# Reading a nanobody interface with a PTS EIIA protein

Our target is a PTS EIIA type-2 domain-containing protein from Lacticaseibacillus, possibly just one domain of it: MLATYTNLNAISTNQDYSTASTALHAAGTLLERGGFSNPAYTDAILDNYQHNGAYFVIAPGIALPHARPIGVLKSGISILTLKTPLDFGNTANGPADLIVALAATGNNDHLALLSQLVTTLSDRWRYQQLVAAESAAALYQLLE

Our starting binder is this nanobody: EVQLVESGGGLVQAGGSLRLSCVASGIKELSPIMAWYRQPPGNERDWVATIIDEVTLYADSVKGRFTVSRDNAKNTLYLQMNSLEPEDTATYYCWDNRRQIWGQGTLVTVSS

The predicted pose of the binder on its target:
Amino acid sequence: MLATYTNLNAISTNQDYSTASTALHAAGTLLERGGFSNPAYTDAILDNYQHNGAYFVIAPGIALPHARPIGVLKSGISILTLKTPLDFGNTANGPADLIVALAATGNNDHLALLSQLVTTLSDRWRYQQLVAAESAAALYQLLE
Amino acid sequence: EVQLVESGGGLVQAGGSLRLSCVASGIKELSPIMAWYRQPPGNERDWVATIIDEVTLYADSVKGRFTVSRDNAKNTLYLQMNSLEPEDTATYYCWDNRRQIWGQGTLVTVSS
């Protein structure tokens, strides 16, 4: 269950950001607040964006920011939803309003977490429920 | 120079199957995140499927009928299309998400 990989401190709903970097910083900070990482991982996510662009926009509406696990304390995710979809520069997938930053301590945890996340998000109705959630508590209940 | 070349398109009857290939040249390995898109005649290009390493994600319209896979040794991405419907008629494109490059496309026509 994805609920075991996150907590209320790592979830923020219905936010607005003017730039991709501020949204990514917010997603990384949520991982820190959730106890999954320290600020070095947030920096690594931003550096990865600066050097590699919008590789993390994986489907319409969905961004999975991640980096090499510098500063990852335990495996988990942050979840950030936006009122207005934000353009990260992925020309194929367009803007995203569901941003799930991924932190993993090892390859086995990385694959397990990614598999559960993709299974949940492969249902476009579940994606729609997540972006429509009115609060962190409501969103967390959808992951249970 | 990095190039993506799709093949395997053609004319098929509804209910039939096709397997598309996308071969990448000019690189040593496929990007971890690769995808398939399609553009129906007179319409916008639509997302079909994404593969992240070995994990797959599908658009609702193709889930259960299409399977994306990869062979890293051959730098090749595949799309297995089963139970084809006339609505699947489109030019299918391979997409390298990290490099932000498209293939040339391969036409799939599904007749009723």
């Amino acid at each position: 269950m994805l609920a075991t990989y996150t907590n209320l401190n790592a979830i923020s709903t219905n936010q607005d950001y003017s730039t991709a970097s501020t949204a990514l910083h917010a997603a990384g900070t949520l991982l820190e607040r959730g106890g999954f990482s320290n600020p070095a991982y947030t920096d690594a996510i931003l550096d990865n964006y600066q050097h590699n662009g919008a590789y993390f926009v994986i489907a319409p509406g969905i961004a999975l920011p991640h980096a090499r696990p510098i500063g990852v304390l335990k495996s988990g995710i942050s979840i950030l939803t936006l009122k207005t979809p934000l353009d990260f520069g992925n020309t194929a997938n367009g803007p995203a309003d569901l941003i799930v930053a991924l932190a993993a301590t090892g390859n086995n945890d990385h694959l397990a977490l990614l598999s559960q996340l993709v299974t949940t998000l492969s249902d476009r109705w579940r994606y729609q429920q997540l972006v429509a959630a009115e609060s962190a508590a409501a969103l967390y209940q959808l992951l249970e | 120079e990095v190039q993506l070349v799709e093949s395997g398109g053609g004319l098929v009857q509804a209910g039939g199957s096709l397997r598309l290939s996308c071969v990448a040249s000019g690189i040593k390995e496929l990007s971890p995140i690769m995808a398939w898109y399609r553009q129906p005649p007179g319409n916008e290009r639509d997302w079909v499927a994404t593969i992240i390493d070995e994990v797959t994600l599908y658009a609702d319209s193709v889930k259960g009928r299409f399977t994306v896979s990869r062979d890293n040794a051959k730098n090749t991405l595949y799309l297995q299309m089963n139970s084809l419907e006339p609505e699947d008629t489109a030019t299918y494109y391979c997409w390298d998400n990290r490099r932000q490059i498209w293939g040339q496309g391969t036409l799939v026509t599904v007749s009723s």

Numbering runs sequentially along each chain, with no antibody scheme. Nothing here is measured in a lab: the structures are predicted, and each effect is judged from the predicted interface.

Let's look at the site. The target offers a helical surface, including Leu114, Ser115, Val118, Leu121 and Ser122, which the binder meets with CDR2 residues Ile52, Val55 and Leu57. Nearby are two target loops, around Tyr55 to Pro60 and Gly89 to Asn93, which CDR3 and the framework help to cover. Each round changes the working design, meaning the best so far, and is compared with it.

## Round 1: p.Thr56Asn and p.Leu57His

With p.Thr56Asn and p.Leu57His, the modelled interaction gets far weaker, and no reliable pose emerges. Binder Thr56 only grazes the target, whereas Leu57 rests against target Val118, Leu121 and Ser122. A polar ring may suit that largely greasy patch poorly, though we cannot separate the two replacements.

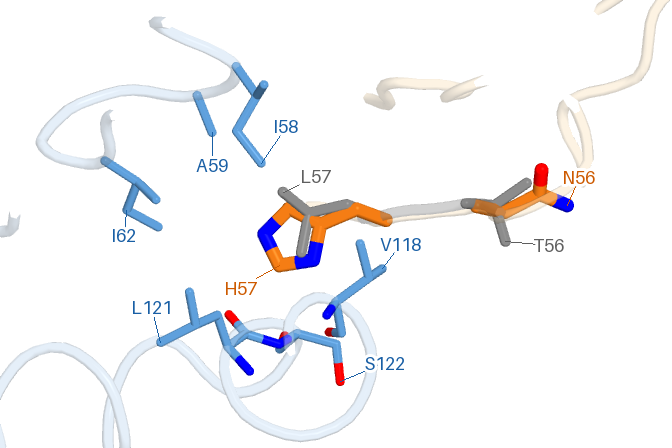
Here are p.Leu57His and p.Thr56Asn near target Val118, Leu121 and Ser122, with old side chains gray, new ones orange and target residues blue. In every panel, a dashed line is a polar contact in that particular model; the text goes by what most predictions agree on, which may be fewer bonds.

## Round 2: p.Val55Ile and p.Asn97Thr

Next, p.Val55Ile with p.Asn97Thr weakens the modelled interaction. Binder Ile55 keeps valine's contacts with target Ser115 and Val118. But Asn97's hydrogen bonds to target Asn90 and the backbone of Tyr55 and Val57 vanish, as the shorter threonine merely leans on Tyr55. That is the likelier cost, although binder Asp60 also loses its bond to the target's Arg124 backbone.

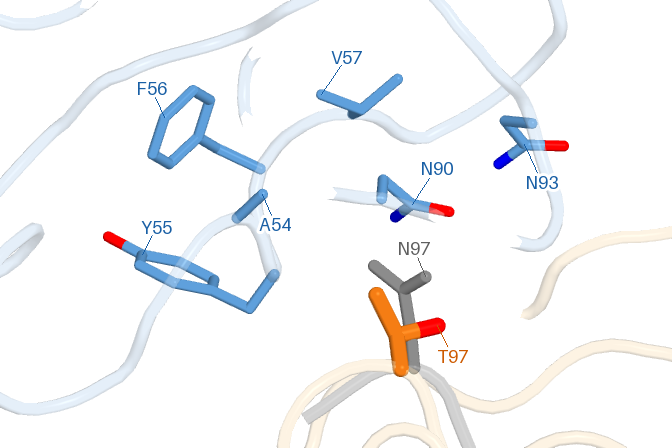
We see p.Asn97Thr among target Tyr55, Val57 and Asn90.

## Round 3: p.Thr50Tyr and p.Arg98Gln

Combining p.Thr50Tyr and p.Arg98Gln leaves the modelled interaction much weaker, with no trustworthy pose. Binder Thr50 sits against target Ile58 and hydrogen-bonds to its backbone, while Arg98 only brushes Asn52 and Tyr55. Tyrosine also carries a hydroxyl, but probably too far out to make the same bond.

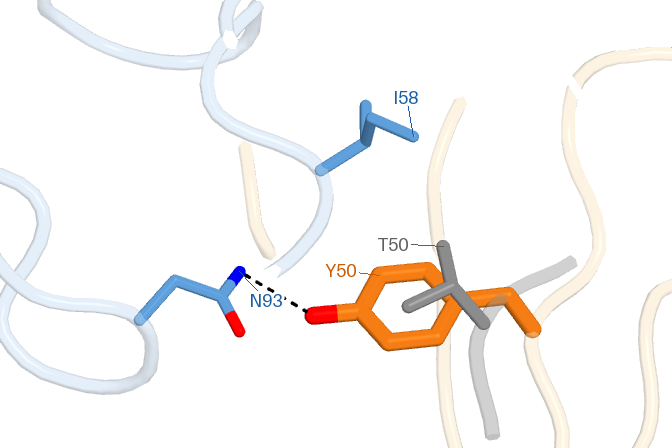
This is p.Thr50Tyr with target Ile58 and Asn93.

## Round 4: p.Ile33Thr

After p.Ile33Thr, the modelled interaction is about the same, so we keep the starting design. Binder Ile33, in CDR1, skims target Tyr55 and Ile58; threonine skims only Ile58. Such light contact apparently leaves little to lose.

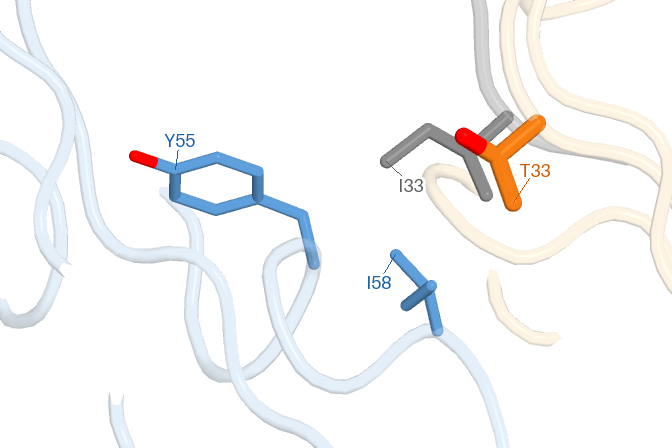
Target Tyr55 and Ile58 appear beside p.Ile33Thr.

## Round 5: p.Ile33Val and p.Leu57Gln

The modelled interaction weakens sharply under p.Ile33Val and p.Leu57Gln, and the pose becomes uncertain. Since binder position 33 tolerates threonine, which is about valine's size, suspicion falls on Gln57. It would bring a polar amide to the surface that leucine covers at target Val118 and Leu121.

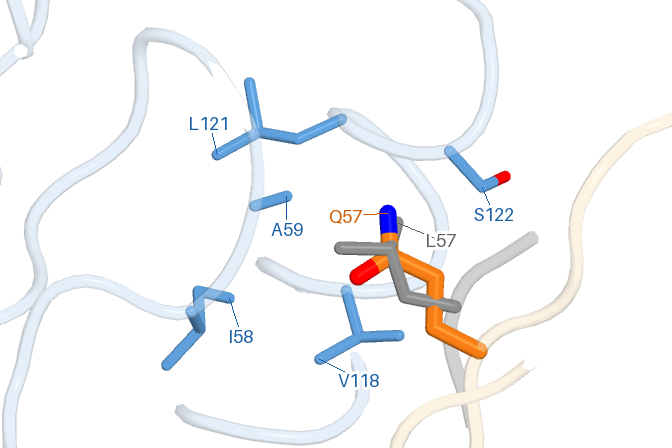
The view shows p.Leu57Gln with target Val118, Leu121 and Ser122.

## Round 6: p.Thr50Ile and p.Val55Met

Now p.Thr50Ile and p.Val55Met make the modelled interaction far weaker, again without a dependable pose. Isoleucine lacks the hydroxyl that binder Thr50 can offer the target's Ile58 backbone. Methionine also changes the shape facing target Ser115 and Val118, so either could be responsible.

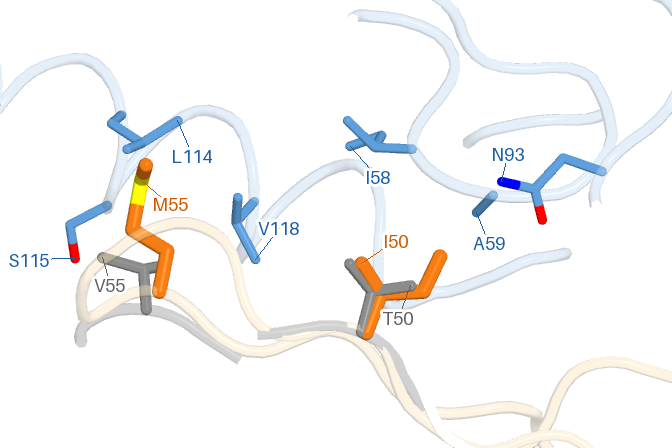
Laid onto the earlier design's pose, p.Val55Met and p.Thr50Ile appear with target Ile58, Leu114, Ser115 and Val118.

## Round 7: p.Ile52Val and p.Thr56Leu

Pairing p.Ile52Val with p.Thr56Leu gives a weaker modelled interaction. Binder Val52 still meets target Ile58 and Leu114 and even adds Val118, while Leu56 stays at the margin, near Val118 and Ser122. The contacts do not explain the decline, though valine may fill the space less fully.

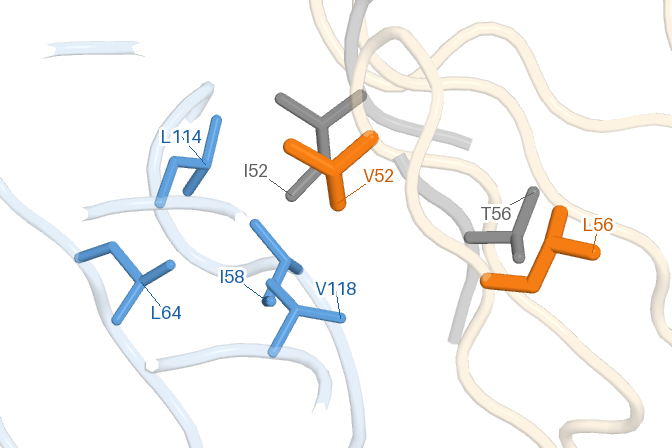
Here p.Ile52Val and p.Thr56Leu are drawn with target Ile58, Leu114 and Val118.

## Round 8: p.Leu30Ala

On its own, p.Leu30Ala weakens the modelled interaction. Neither side chain makes lasting contact with the target, yet binder Gln100 loses its hydrogen bonds to target Thr91, both side chain and backbone. Perhaps this CDR1 leucine helps hold CDR3 in position.

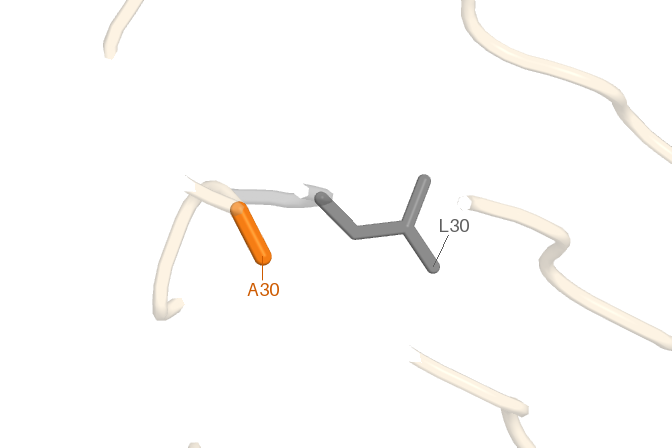
This shows p.Leu30Ala, with no target residue close enough to draw.

## Round 9: p.Ile33Trp

With p.Ile33Trp, the modelled interaction becomes much weaker, and the binder finds no convincing placement. Isoleucine only grazes target Tyr55 and Ile58, but light contact need not mean spare room. Threonine fits here, so the large indole probably crowds the target loop or the binder's own residues.

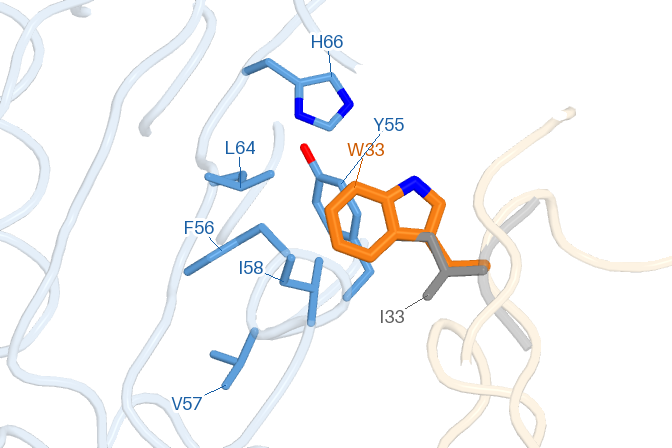
We see p.Ile33Trp near target Tyr55, Ile58 and His66.

## Round 10: p.Ile52Tyr and p.Thr56Glu

Together, p.Ile52Tyr and p.Thr56Glu leave the modelled interaction essentially unchanged, and neither is kept. Binder Tyr52 retains target Leu114, trades Ile58 for packing against His66, and hydrogen-bonds to His66 and His110. Glu56, like threonine, just brushes Val118. The new bonds may only offset the lost nonpolar contact.

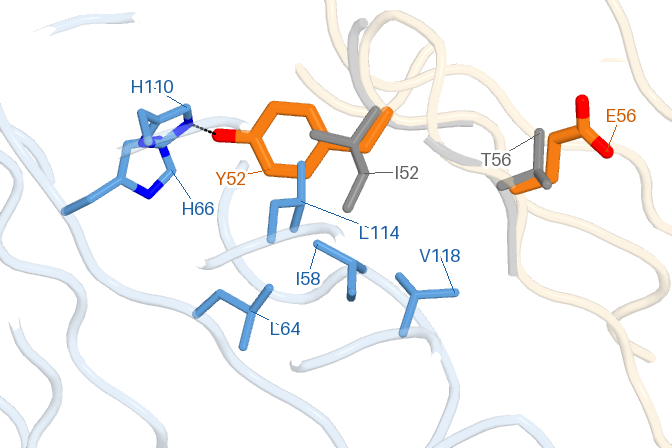
Target Ile58, His66, His110 and Leu114 accompany p.Ile52Tyr and p.Thr56Glu.

## Round 11: p.Val55Ile and p.Leu57Phe

The modelled interaction gets weaker with p.Val55Ile and p.Leu57Phe. Binder Ile55 keeps target Ser115 but swaps Val118 for Leu114. Phe57 keeps Val118 and Ser122 but swaps Leu121 for Ile58. Both remain hydrophobic, so shape is a plausible problem: a rigid ring may follow this surface less closely than leucine.

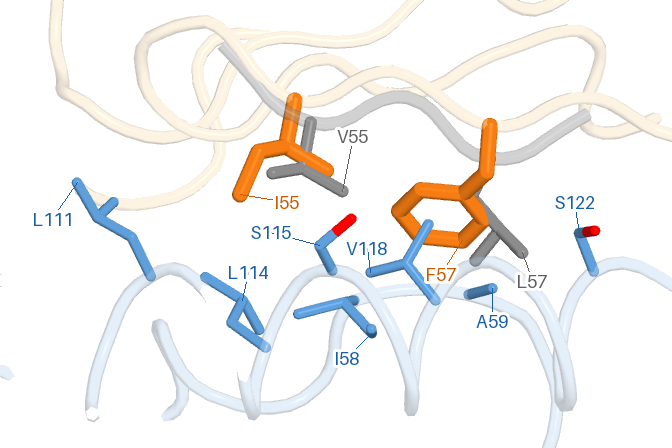
Here are p.Leu57Phe and p.Val55Ile with target Ile58, Leu114, Ser115, Val118 and Ser122.

## Round 12: p.Glu29Ile and p.Asp53Glu

With p.Glu29Ile and p.Asp53Glu, the modelled interaction gets stronger, and both enter the working design. Binder position 29 has no persistent target contact before or after. Glu53, one carbon longer than aspartate, now just reaches target His110 and Leu111. That small touch hardly explains the gain, and we cannot credit either replacement alone.

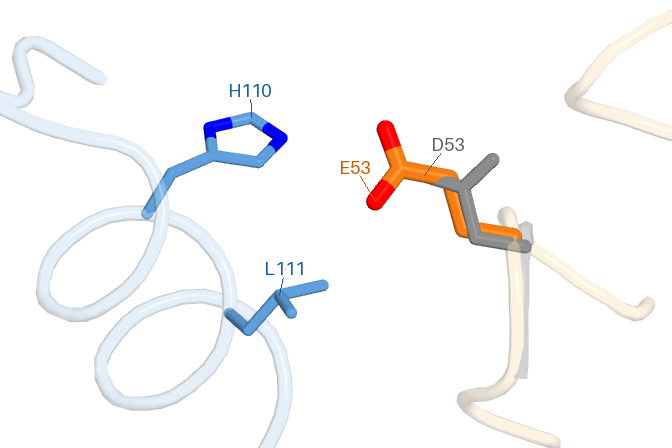
The close-up shows p.Asp53Glu beside target His110 and Leu111.

## Round 13: p.Leu57Met

The single replacement p.Leu57Met strengthens the modelled interaction, so we carry it forward. In the design entering this round, binder Leu57 contacts target Val118 and Ser122; methionine adds Ala59 and Leu121, although binder Thr50 stops packing against Ile58. A flexible, nonpolar chain seems to suit this patch, consistent with the poorer variants carrying histidine, glutamine or phenylalanine.

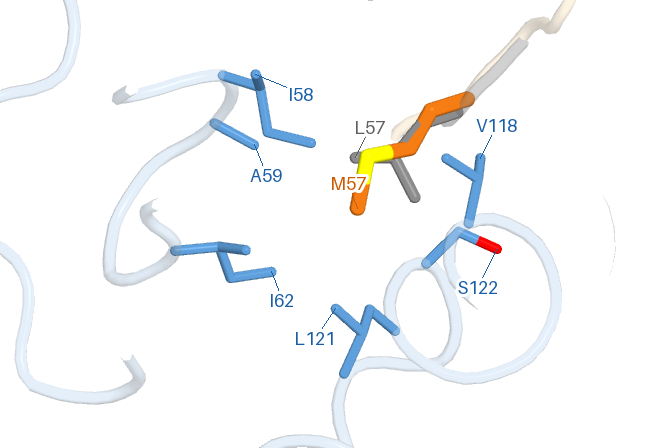
We see p.Leu57Met among target Ala59, Val118, Leu121 and Ser122.

## Round 14: p.Thr56Val and p.Asn97Arg

Introducing p.Thr56Val and p.Asn97Arg makes the modelled interaction far weaker, with no credible pose. Binder Thr56 is peripheral, while Asn97 bonds to target Asn90 and the backbone of Tyr55 and Val57. Arginine is probably too long to reproduce that network, just as threonine seems too short.

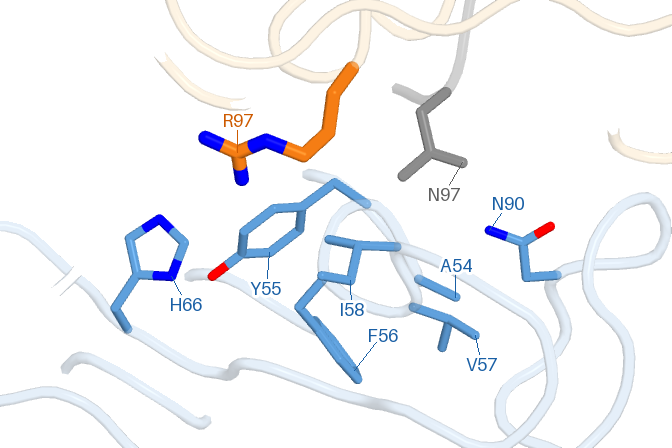
This is p.Asn97Arg with target Tyr55, Val57 and Asn90.

## Round 15: p.Glu53Lys and p.Tyr58Glu

Under p.Glu53Lys and p.Tyr58Glu, the modelled interaction holds about steady, and the working design stays. Binder Lys53 skims target His110 and Leu111 as glutamate does, and Glu58 skims Ser122 as tyrosine does. Unless the effects cancel, charge seems to matter little at these edges.

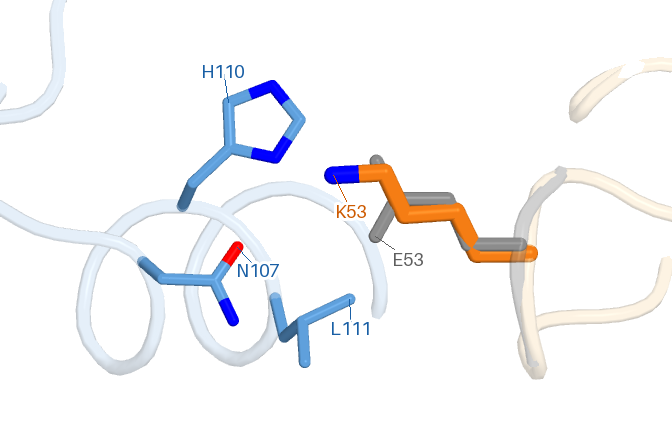
Target Asn107, His110 and Leu111 are drawn beside p.Glu53Lys.

## Round 16: p.Ile33Thr and p.Val55Phe

From p.Ile33Thr and p.Val55Phe we get a stronger modelled interaction, and both are kept. Binder Ile33, by now resting on target Tyr55, gives way to a threonine that only grazes Ile58. Phe55 meets the same Leu114, Ser115 and Val118 as valine, with a broader surface. Elsewhere, binder Tyr37 gains hydrogen bonds to the target's Ala92 and Asn93 backbone, Trp47 gains contact with Arg124, and Arg98 loses a bond to Asn52. Threonine alone makes little difference in round 4, which points toward phenylalanine, but that background differs.

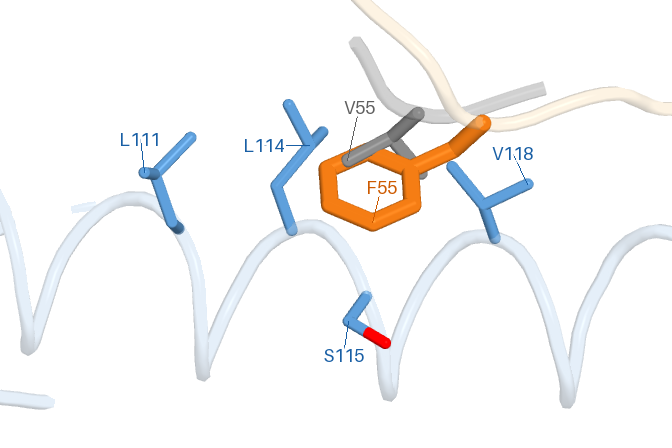
Here p.Val55Phe appears with target Leu111, Leu114, Ser115 and Val118.

## The final design

The best design overall carries p.Glu29Ile, p.Ile33Thr, p.Asp53Glu, p.Val55Phe and p.Leu57Met. Its modelled interaction is far stronger than the starting one, and its interface is confidently predicted.

Its sequence is: EVQLVESGGGLVQAGGSLRLSCVASGIKILSPTMAWYRQPPGNERDWVATIIEEFTMYADSVKGRFTVSRDNAKNTLYLQMNSLEPEDTATYYCWDNRRQIWGQGTLVTVSS

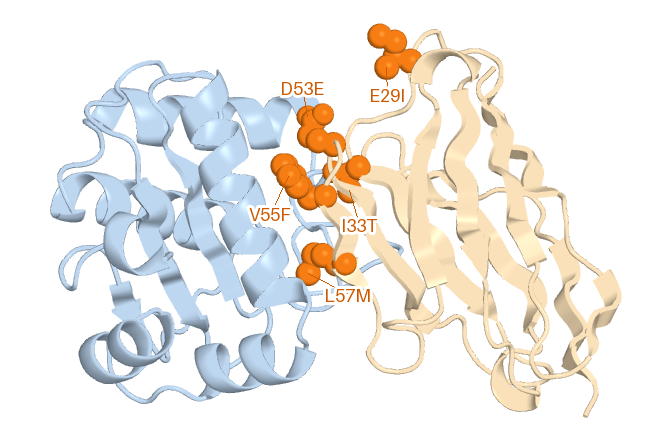
The whole final complex has the target in pale blue, the binder in pale orange, and side chains that differ from the start as orange spheres.

## What this target wants

The predictions favor a hydrophobic CDR2 face against the target's helical surface: Ile52 on Ile58 and Leu114, Phe55 across Leu114, Ser115 and Val118, and flexible Met57 on Val118, Leu121 and Ser122. Greasiness alone seems insufficient, since variants with isoleucine or methionine at binder position 55 fare worse, though always alongside another replacement.

Against the target loops, they favor polar side chains of suitable reach. Binder Thr50 bonds to the Ile58 backbone, Asn97 to Asn90, Asn93 and the Tyr55 and Val57 backbone, and Gln100 to Gly89 and Thr91. Around them, binder Tyr37, Trp95 and Trp102 cover target Ala92, Trp47 covers Ala59, Pro60 and Arg124, and Lys63 bonds to the Ser122 backbone; these five remain untested.

On the binder, the predictions argue against tryptophan at 33 and trimming Leu30 to alanine. More tentatively, from paired replacements, they discourage polar or aromatic side chains at 57 and giving up Thr50 or Asn97. For variation, including charge, the lightly touching positions 53 and 58 look the most accommodating.